Scientist: The target is an iron chaperone from Aerococcaceae, possibly just one domain of it: MQAYIQELQNPIQAQQLQQIYDLIQTEFPKLEYAVKWNQPMFLDHGTYIIGFSVSKHYVNVAPEIATMEHFAAEIQARQYATTKNYLKLGATDTVDLDLIRRMIAFNIEEKKDYQKFWR

The starting binder is a nanobody, numbered sequentially rather than by an antibody scheme: QVQLQESGGGLVQAGGSLRLSCTASGRTDDIGFMGWFRQAPGKDREFVAAIELSGGSTDNAGSVKGRFTISRDNAKNTVYLQMNSLKPEDTAVYYCAADAFAFIHQVDYVDYWGQGTQVTVSS

The two are predicted to dock like this:
Amino acid sequence: MQAYIQELQNPIQAQQLQQIYDLIQTEFPKLEYAVKWNQPMFLDHGTYIIGFSVSKHYVNVAPEIATMEHFAAEIQARQYATTKNYLKLGATDTVDLDLIRRMIAFNIEEKKDYQKFWR
Amino acid sequence: QVQLQESGGGLVQAGGSLRLSCTASGRTDDIGFMGWFRQAPGKDREFVAAIELSGGSTDNAGSVKGRFTISRDNAKNTVYLQMNSLKPEDTAVYYCAADAFAFIHQVDYVDYWGQGTQVTVSS
Repeated sequence: MQAYIQELQNPIQAQQLQQIYDLIQTEFPKLEYAVKWNQPMFLDHGTYIIGFSVSKHYVNVAPEIATMEHFAAEIQARQYATTKNYLKLGATDTVDLDLIRRMIAFNIEEKKDYQKFWR
Repeated sequence: QVQLQESGGGLVQAGGSLRLSCTASGRTDDIGFMGWFRQAPGKDREFVAAIELSGGSTDNAGSVKGRFTISRDNAKNTVYLQMNSLKPEDTAVYYCAADAFAFIHQVDYVDYWGQGTQVTVSS
């Protein structure tokens, strides 16, 4: 993950991802880091918990559709751009680390007995 | 937003070949993956192939492995599906798909769809 962040061209996007990575290292040290399809992601017992991608305008945060639906009101309150599958952090967006924390914790609990990679 | 336009479908004899094209327009620098799904009459839409646009890594469904090849031309914002050794069971509407994430393998996670192009393989 740190190497992925260091290769980013946009320093704002690097900082947004660094904040999230620092949260994960501190509060969720049991999560497994993986890169699949050139995308950084974090797993629990081989199951997908949360993943990230970087496009020109956004850092995308993908916690799966069910989690996007569960936190929809809070995501809307932050006025993040979204798709069905992920929220988008633009250059002027503040990263809501408490929301990200709760998404990760929600997915860990919801998928604790889960056997497949995707929900 | 991103718009996807397919071309290259048609009628072909079993054992023949077709090449599908999909051109992306709009905010194409916000997508990271493109690929193909297909839907036969009375069946669910299923994954066929995907390509990661920056690095060129590809993935194919087991049913088409060795017969179908996905490739890209990033200068034209276009992906291609070369379909060889076609079988009647390959008859379907083929949909171009695009997404910012590796989730393009799952229908529910696809961000952008094309209109679809018909491929009919006769025996």

How does it sit?

Colleague: Every structure and binding effect here is predicted from modelled interfaces, not measured. In CDR1, Asp29 and Asp30 meet the target's Ser55 to Tyr58 stretch, and Phe33 rests on its Trp37 and Gln39. CDR3 lays Phe101 across the target's strands, Phe103 against its Tyr48 and Trp118, and Tyr109 and Asp111 along its Thr83 to Tyr86 loop.

Scientist: What does p.Phe101Arg do in CDR3?

Colleague: The mutant is a poorer predicted binder. Phe101 covers the target's Gly51, Phe52, Ser53, Ala62 and Tyr86, while arginine yields no reliable pose. This largely uncharged patch probably resists burying a charge.

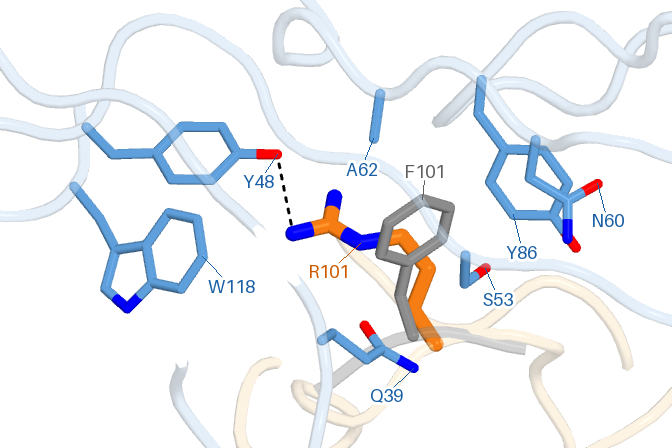
Position 101 in p.Phe101Arg near target Ser53, Ala62 and Tyr86, with the old side chain gray, the new orange and the target blue. These views use one predicted model apiece and draw its polar contacts as dashes; a bond that most other predictions lack is treated as absent in the text.

Scientist: And p.Asp111Leu, later in that loop?

Colleague: Predicted binding is essentially unchanged, so the template stays. Leucine still touches the target's Thr83 but cannot hydrogen-bond to its Tyr86. New contacts between binder His105 and target Trp118 may compensate.

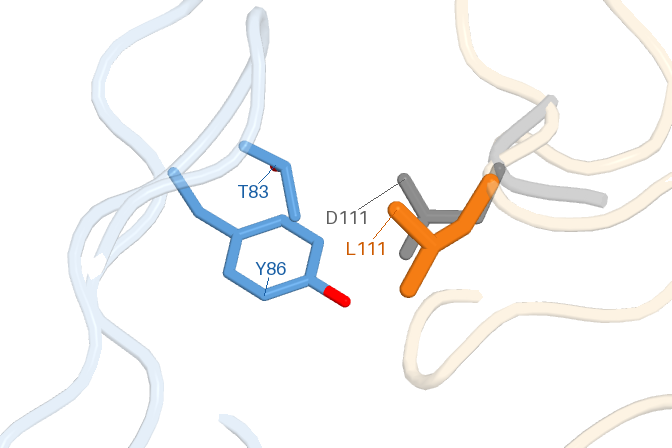
The p.Asp111Leu substitution beside target Thr83 and Tyr86.

Scientist: What about p.Asp30Asn in CDR1?

Colleague: It is computed to be unfavorable. Asp30 hydrogen-bonds to the target's Ser55 and His57, and the mutant cannot be placed with confidence. Asparagine is similar in size, so the negative charge may be what matters.

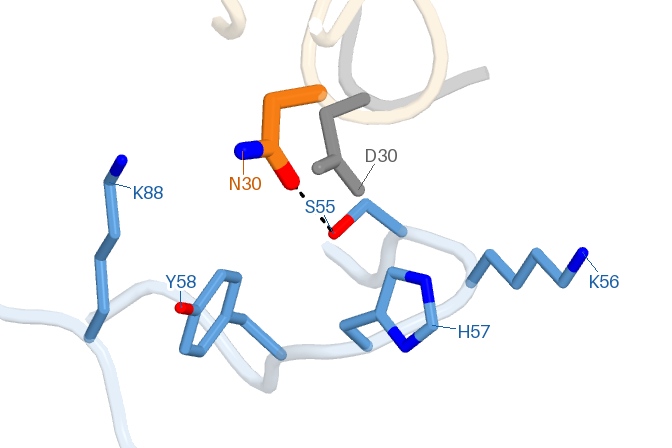
The p.Asp30Asn substitution with target Ser55, Lys56, His57 and Tyr58.

Scientist: How does p.Asp111Arg fare?

Colleague: Predicted binding is weaker. Aspartate meets the target's Thr83 and Tyr86, whereas arginine leaves the pose uncertain. Repulsion from the target's nearby Lys88 is plausible, since neutral leucine is tolerated.

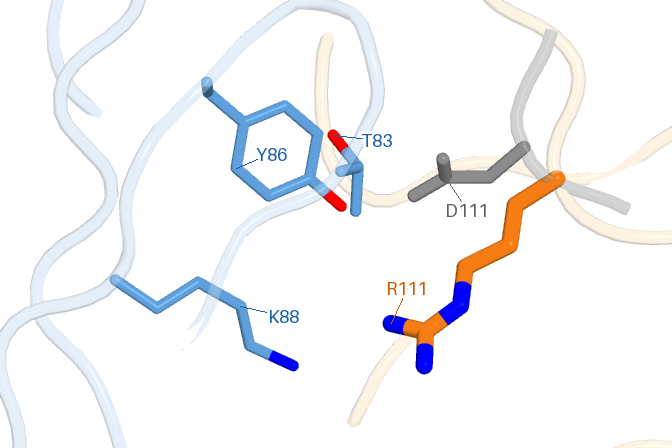
The p.Asp111Arg substitution near target Thr83, Tyr86 and Lys88.

Scientist: And p.Asp29Glu together with p.Phe33Val, both in CDR1?

Colleague: This mutant is a better predicted binder and becomes the template. Position 29 trades its salt bridge to the target's Lys56 for a backbone hydrogen bond with it. The smaller Val33 leaves the target's Gln39 but keeps Trp37, which binder Ala50 now also touches. Neither substitution can be credited alone.

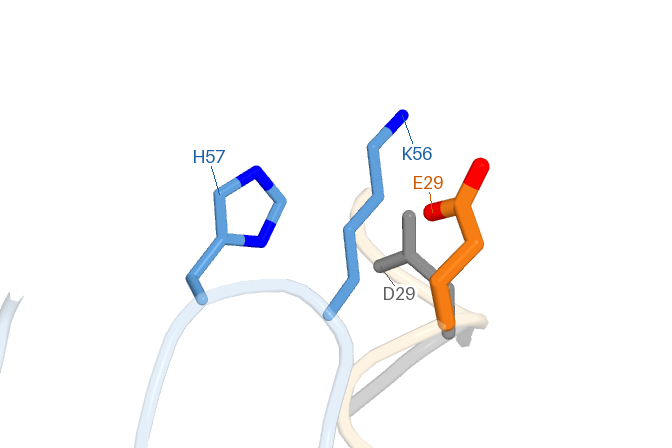
The p.Asp29Glu substitution beside target Lys56 and His57.

Scientist: What happens with p.Glu52His in CDR2?

Colleague: Predicted binding is much weaker. Glu52 lies against the target's Trp37, and histidine gives no dependable pose. Its ring may fit poorly there, though one contact hardly explains so large a drop.

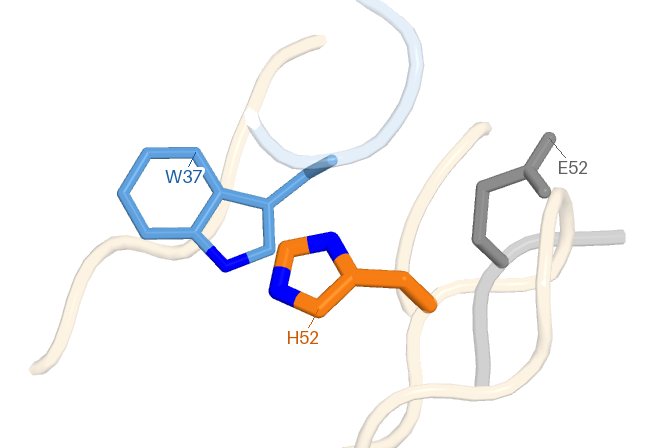
The p.Glu52His substitution next to target Trp37.

Scientist: And p.Arg27Leu in CDR1?

Colleague: That is computed to be unfavorable. Arg27 leans on and hydrogen-bonds to the target's His57, while the shorter, nonpolar leucine makes no lasting contact. A salt bridge between binder Asp111 and target Lys88 also goes, so the effect may spread beyond CDR1.

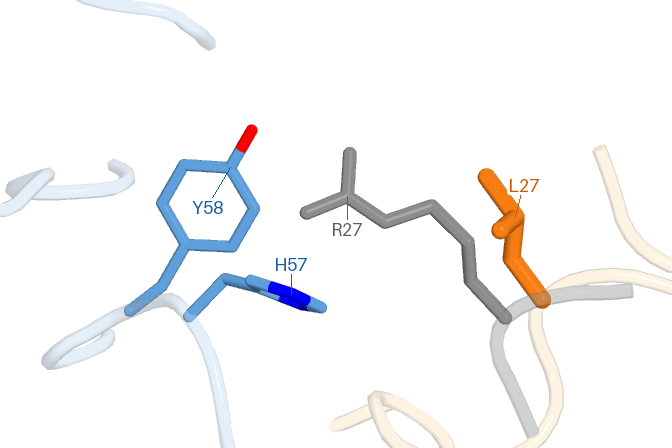
The p.Arg27Leu substitution near target His57 and Tyr58.

Scientist: What does p.Phe103Arg do in CDR3?

Colleague: Predicted binding is stronger, and the template takes it on. Phenylalanine nestles against the target's Met41, Tyr48 and Trp118. Arginine keeps Trp118, forms a salt bridge with Glu64 and hydrogen-bonds to the backbone of Arg119. Here the charge has partners, which probably outweighs the lost packing. Meanwhile, binder Asp111 loses its hydrogen bond to target Tyr86.

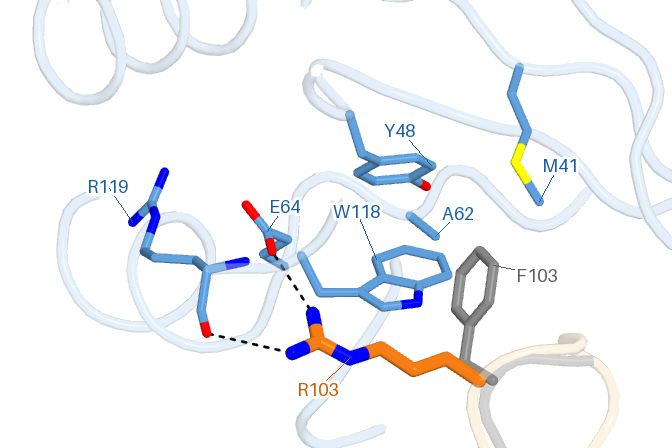
The p.Phe103Arg substitution among target Tyr48, Glu64, Trp118 and Arg119.

Scientist: And p.Asp99Glu, in the same loop?

Colleague: The mutant is a far poorer predicted binder. Asp99 sits against the target's Tyr86 and hydrogen-bonds to it, but glutamate only grazes Asn85. The charge is the same, so the extra methylene probably carries the carboxylate out of position.

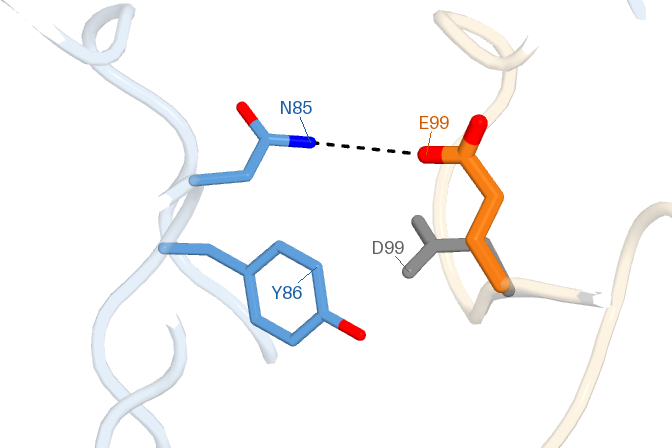
The p.Asp99Glu substitution beside target Asn85 and Tyr86.

Scientist: How about p.Phe101Met?

Colleague: It is computed to be favorable and joins the template. Methionine retains the target's Gln39, Phe52, Ala62 and Tyr86, adds Ser53, and gives up Tyr48, Gly51 and Trp118. Binder Val33 and Ala50 also leave target Trp37. The contacts don't readily explain the gain, though a flexible nonpolar chain may settle better than a rigid ring.

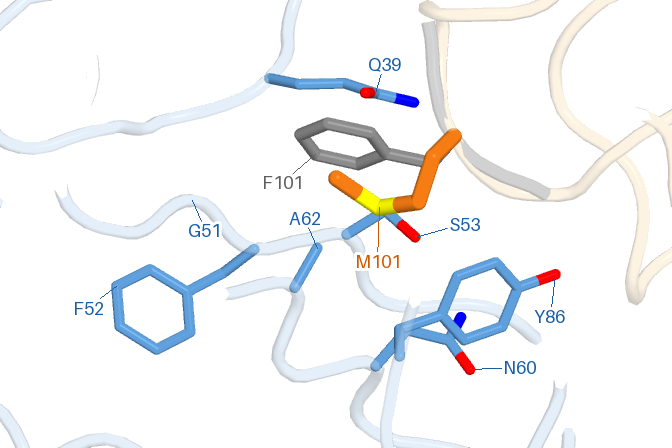
The p.Phe101Met substitution over target Gln39, Phe52, Ser53, Ala62 and Tyr86.

Scientist: And p.Asp111Glu?

Colleague: This is a better predicted binder, so it is the new template. By now Asp111 touches only the target's Thr83. Glutamate keeps that, hydrogen-bonds to Tyr86 and forms a salt bridge with Lys88, presumably thanks to its longer reach. Binder Val33 and Ala50 also return to target Trp37.

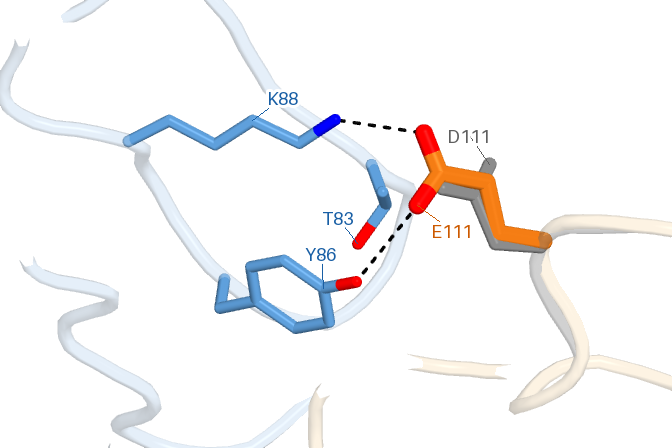
The p.Asp111Glu substitution with target Thr83, Tyr86 and Lys88.

Scientist: What about p.Thr58Arg in CDR2?

Colleague: Predicted binding holds about level, and the substitution is not kept. Both side chains merely brush the target's Trp37, suggesting that this position lies at the margin of the interface.

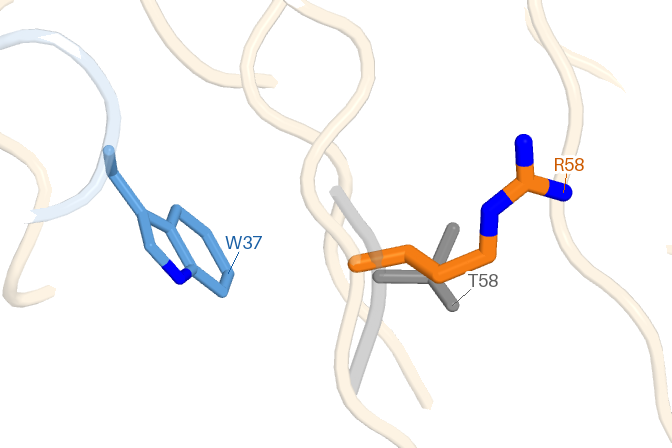
The p.Thr58Arg substitution near target Trp37.

Scientist: How does p.Arg103Met fare?

Colleague: It is computed to be strongly unfavorable. Methionine still lies on the target's Trp118 but loses the Glu64 salt bridge and the Arg119 backbone bond. A long chain alone seems insufficient.

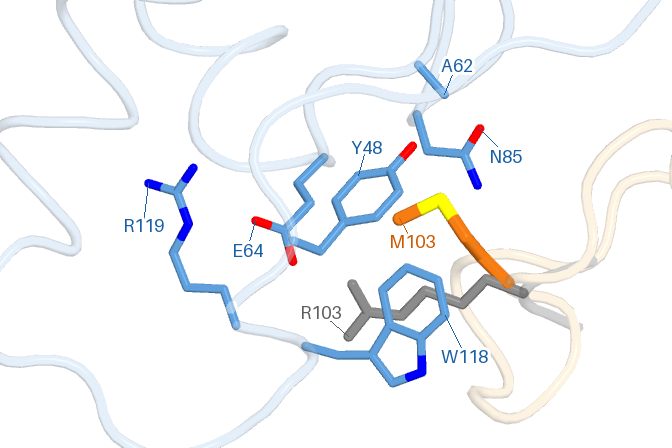
The p.Arg103Met substitution near target Glu64, Trp118 and Arg119.

Scientist: And p.Arg103Phe, restoring the original residue?

Colleague: Predicted binding is weaker. The ring regains the target's Met41 and Tyr48 alongside Trp118, but sacrifices both polar links. That broader packing may be why it costs less than methionine.

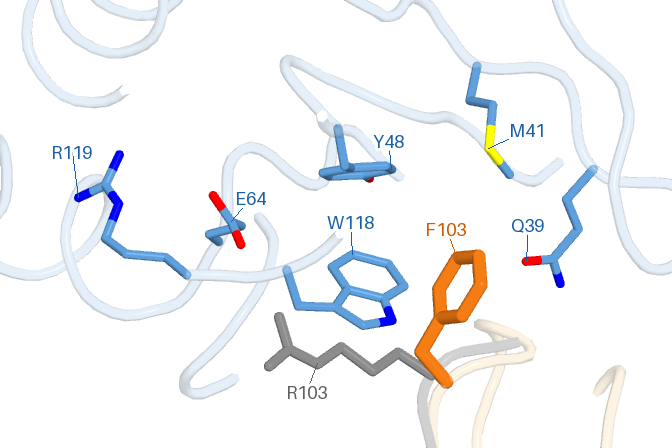
The p.Arg103Phe substitution among target Met41, Tyr48, Glu64 and Trp118.

Scientist: What does p.Glu111Ser do?

Colleague: It gives a poorer predicted binder. Serine scarcely reaches the target's Thr83 and Tyr86, and the Lys88 salt bridge disappears. It is probably too short, and it lacks the charge.

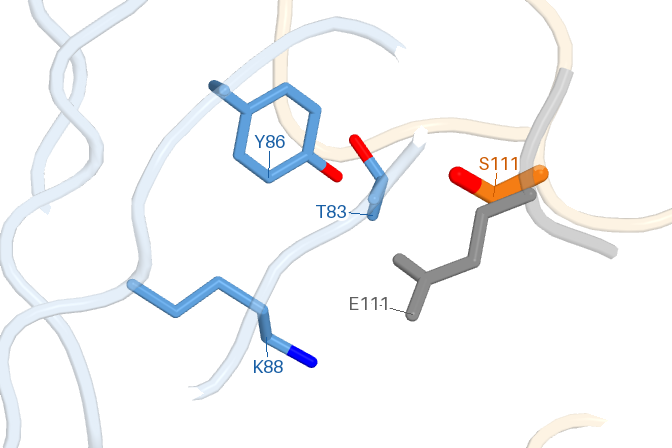
The p.Glu111Ser substitution beside target Thr83, Tyr86 and Lys88.

Scientist: And p.Ala100Met in CDR3?

Colleague: Predicted binding is far weaker. The Ala100 backbone hydrogen-bonds to the target's Gln39 and Ser53. Methionine adds packing on Ser55 and Tyr86 but loses the Ser53 bond, while CDR1 loses contacts with target Ser55, Lys56 and His57. The added bulk probably pushes both loops out of place.

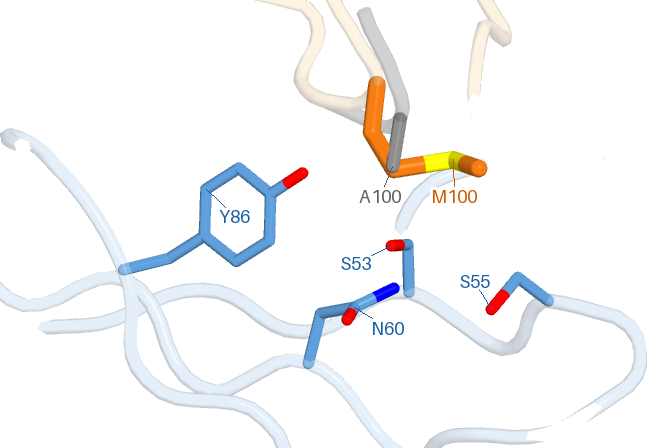
The p.Ala100Met substitution near target Ser53, Ser55 and Tyr86.

Scientist: What about p.Tyr109Trp, also in CDR3?

Colleague: The mutant is a much poorer predicted binder. Tyrosine rests on the target's Ile65 and Asn85, whereas tryptophan swaps Ile65 for Trp118. Binder Arg103 loses its salt bridge to target Glu64, so the larger ring may crowd that corner.

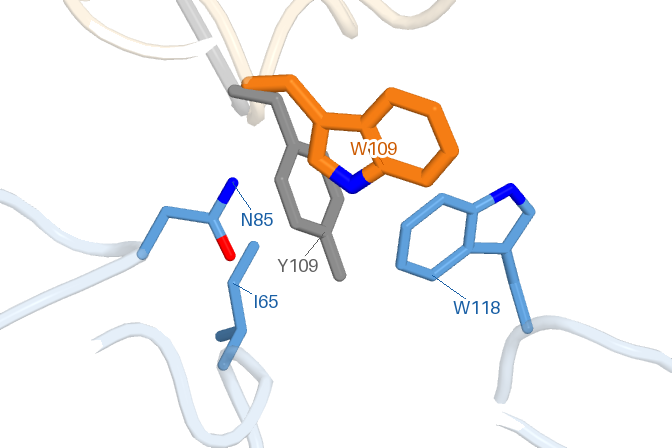
The p.Tyr109Trp substitution with target Ile65, Asn85 and Trp118.

Scientist: Which design is best overall?

Colleague: The template carrying p.Asp29Glu, p.Phe33Val, p.Phe101Met, p.Phe103Arg and p.Asp111Glu. It is a far better predicted binder than the start, with a confidently modelled interface. Its sequence is: QVQLQESGGGLVQAGGSLRLSCTASGRTEDIGVMGWFRQAPGKDREFVAAIELSGGSTDNAGSVKGRFTISRDNAKNTVYLQMNSLKPEDTAVYYCAADAMARIHQVDYVEYWGQGTQVTVSS

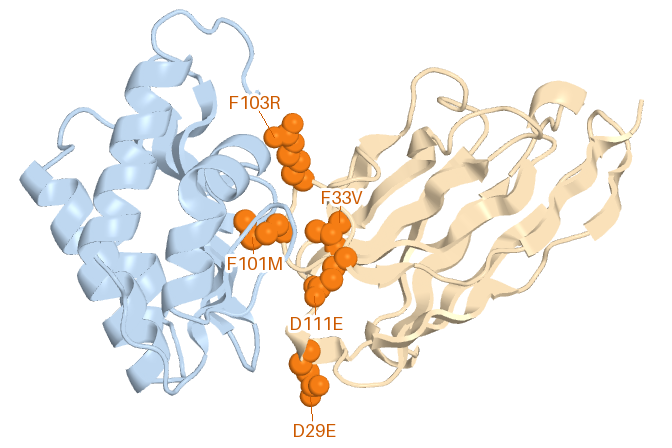
The whole final complex, with the target pale blue, the binder pale orange and the changed side chains as orange spheres.

Scientist: So what does this target want from a binder?

Colleague: The predictions favor a nonpolar center flanked by well-placed charges. In CDR3, that means a small residue at 100, methionine at 101 over the target's strands, and tyrosine at 109. Around them, Arg103 pairs with target Glu64, Glu111 reaches target Lys88, and the short Asp99 holds target Tyr86.

In CDR1 they favor Arg27 and Asp30 facing the target's His57 region, with Glu29 and Val33 supported only as a pair. In CDR2, Glu52 is best left against target Trp37.

They disfavor arginine at 101 or 111, serine at 111, histidine at 52, removing the charge at 27, 30 or 103, and enlarging 99, 100 or 109.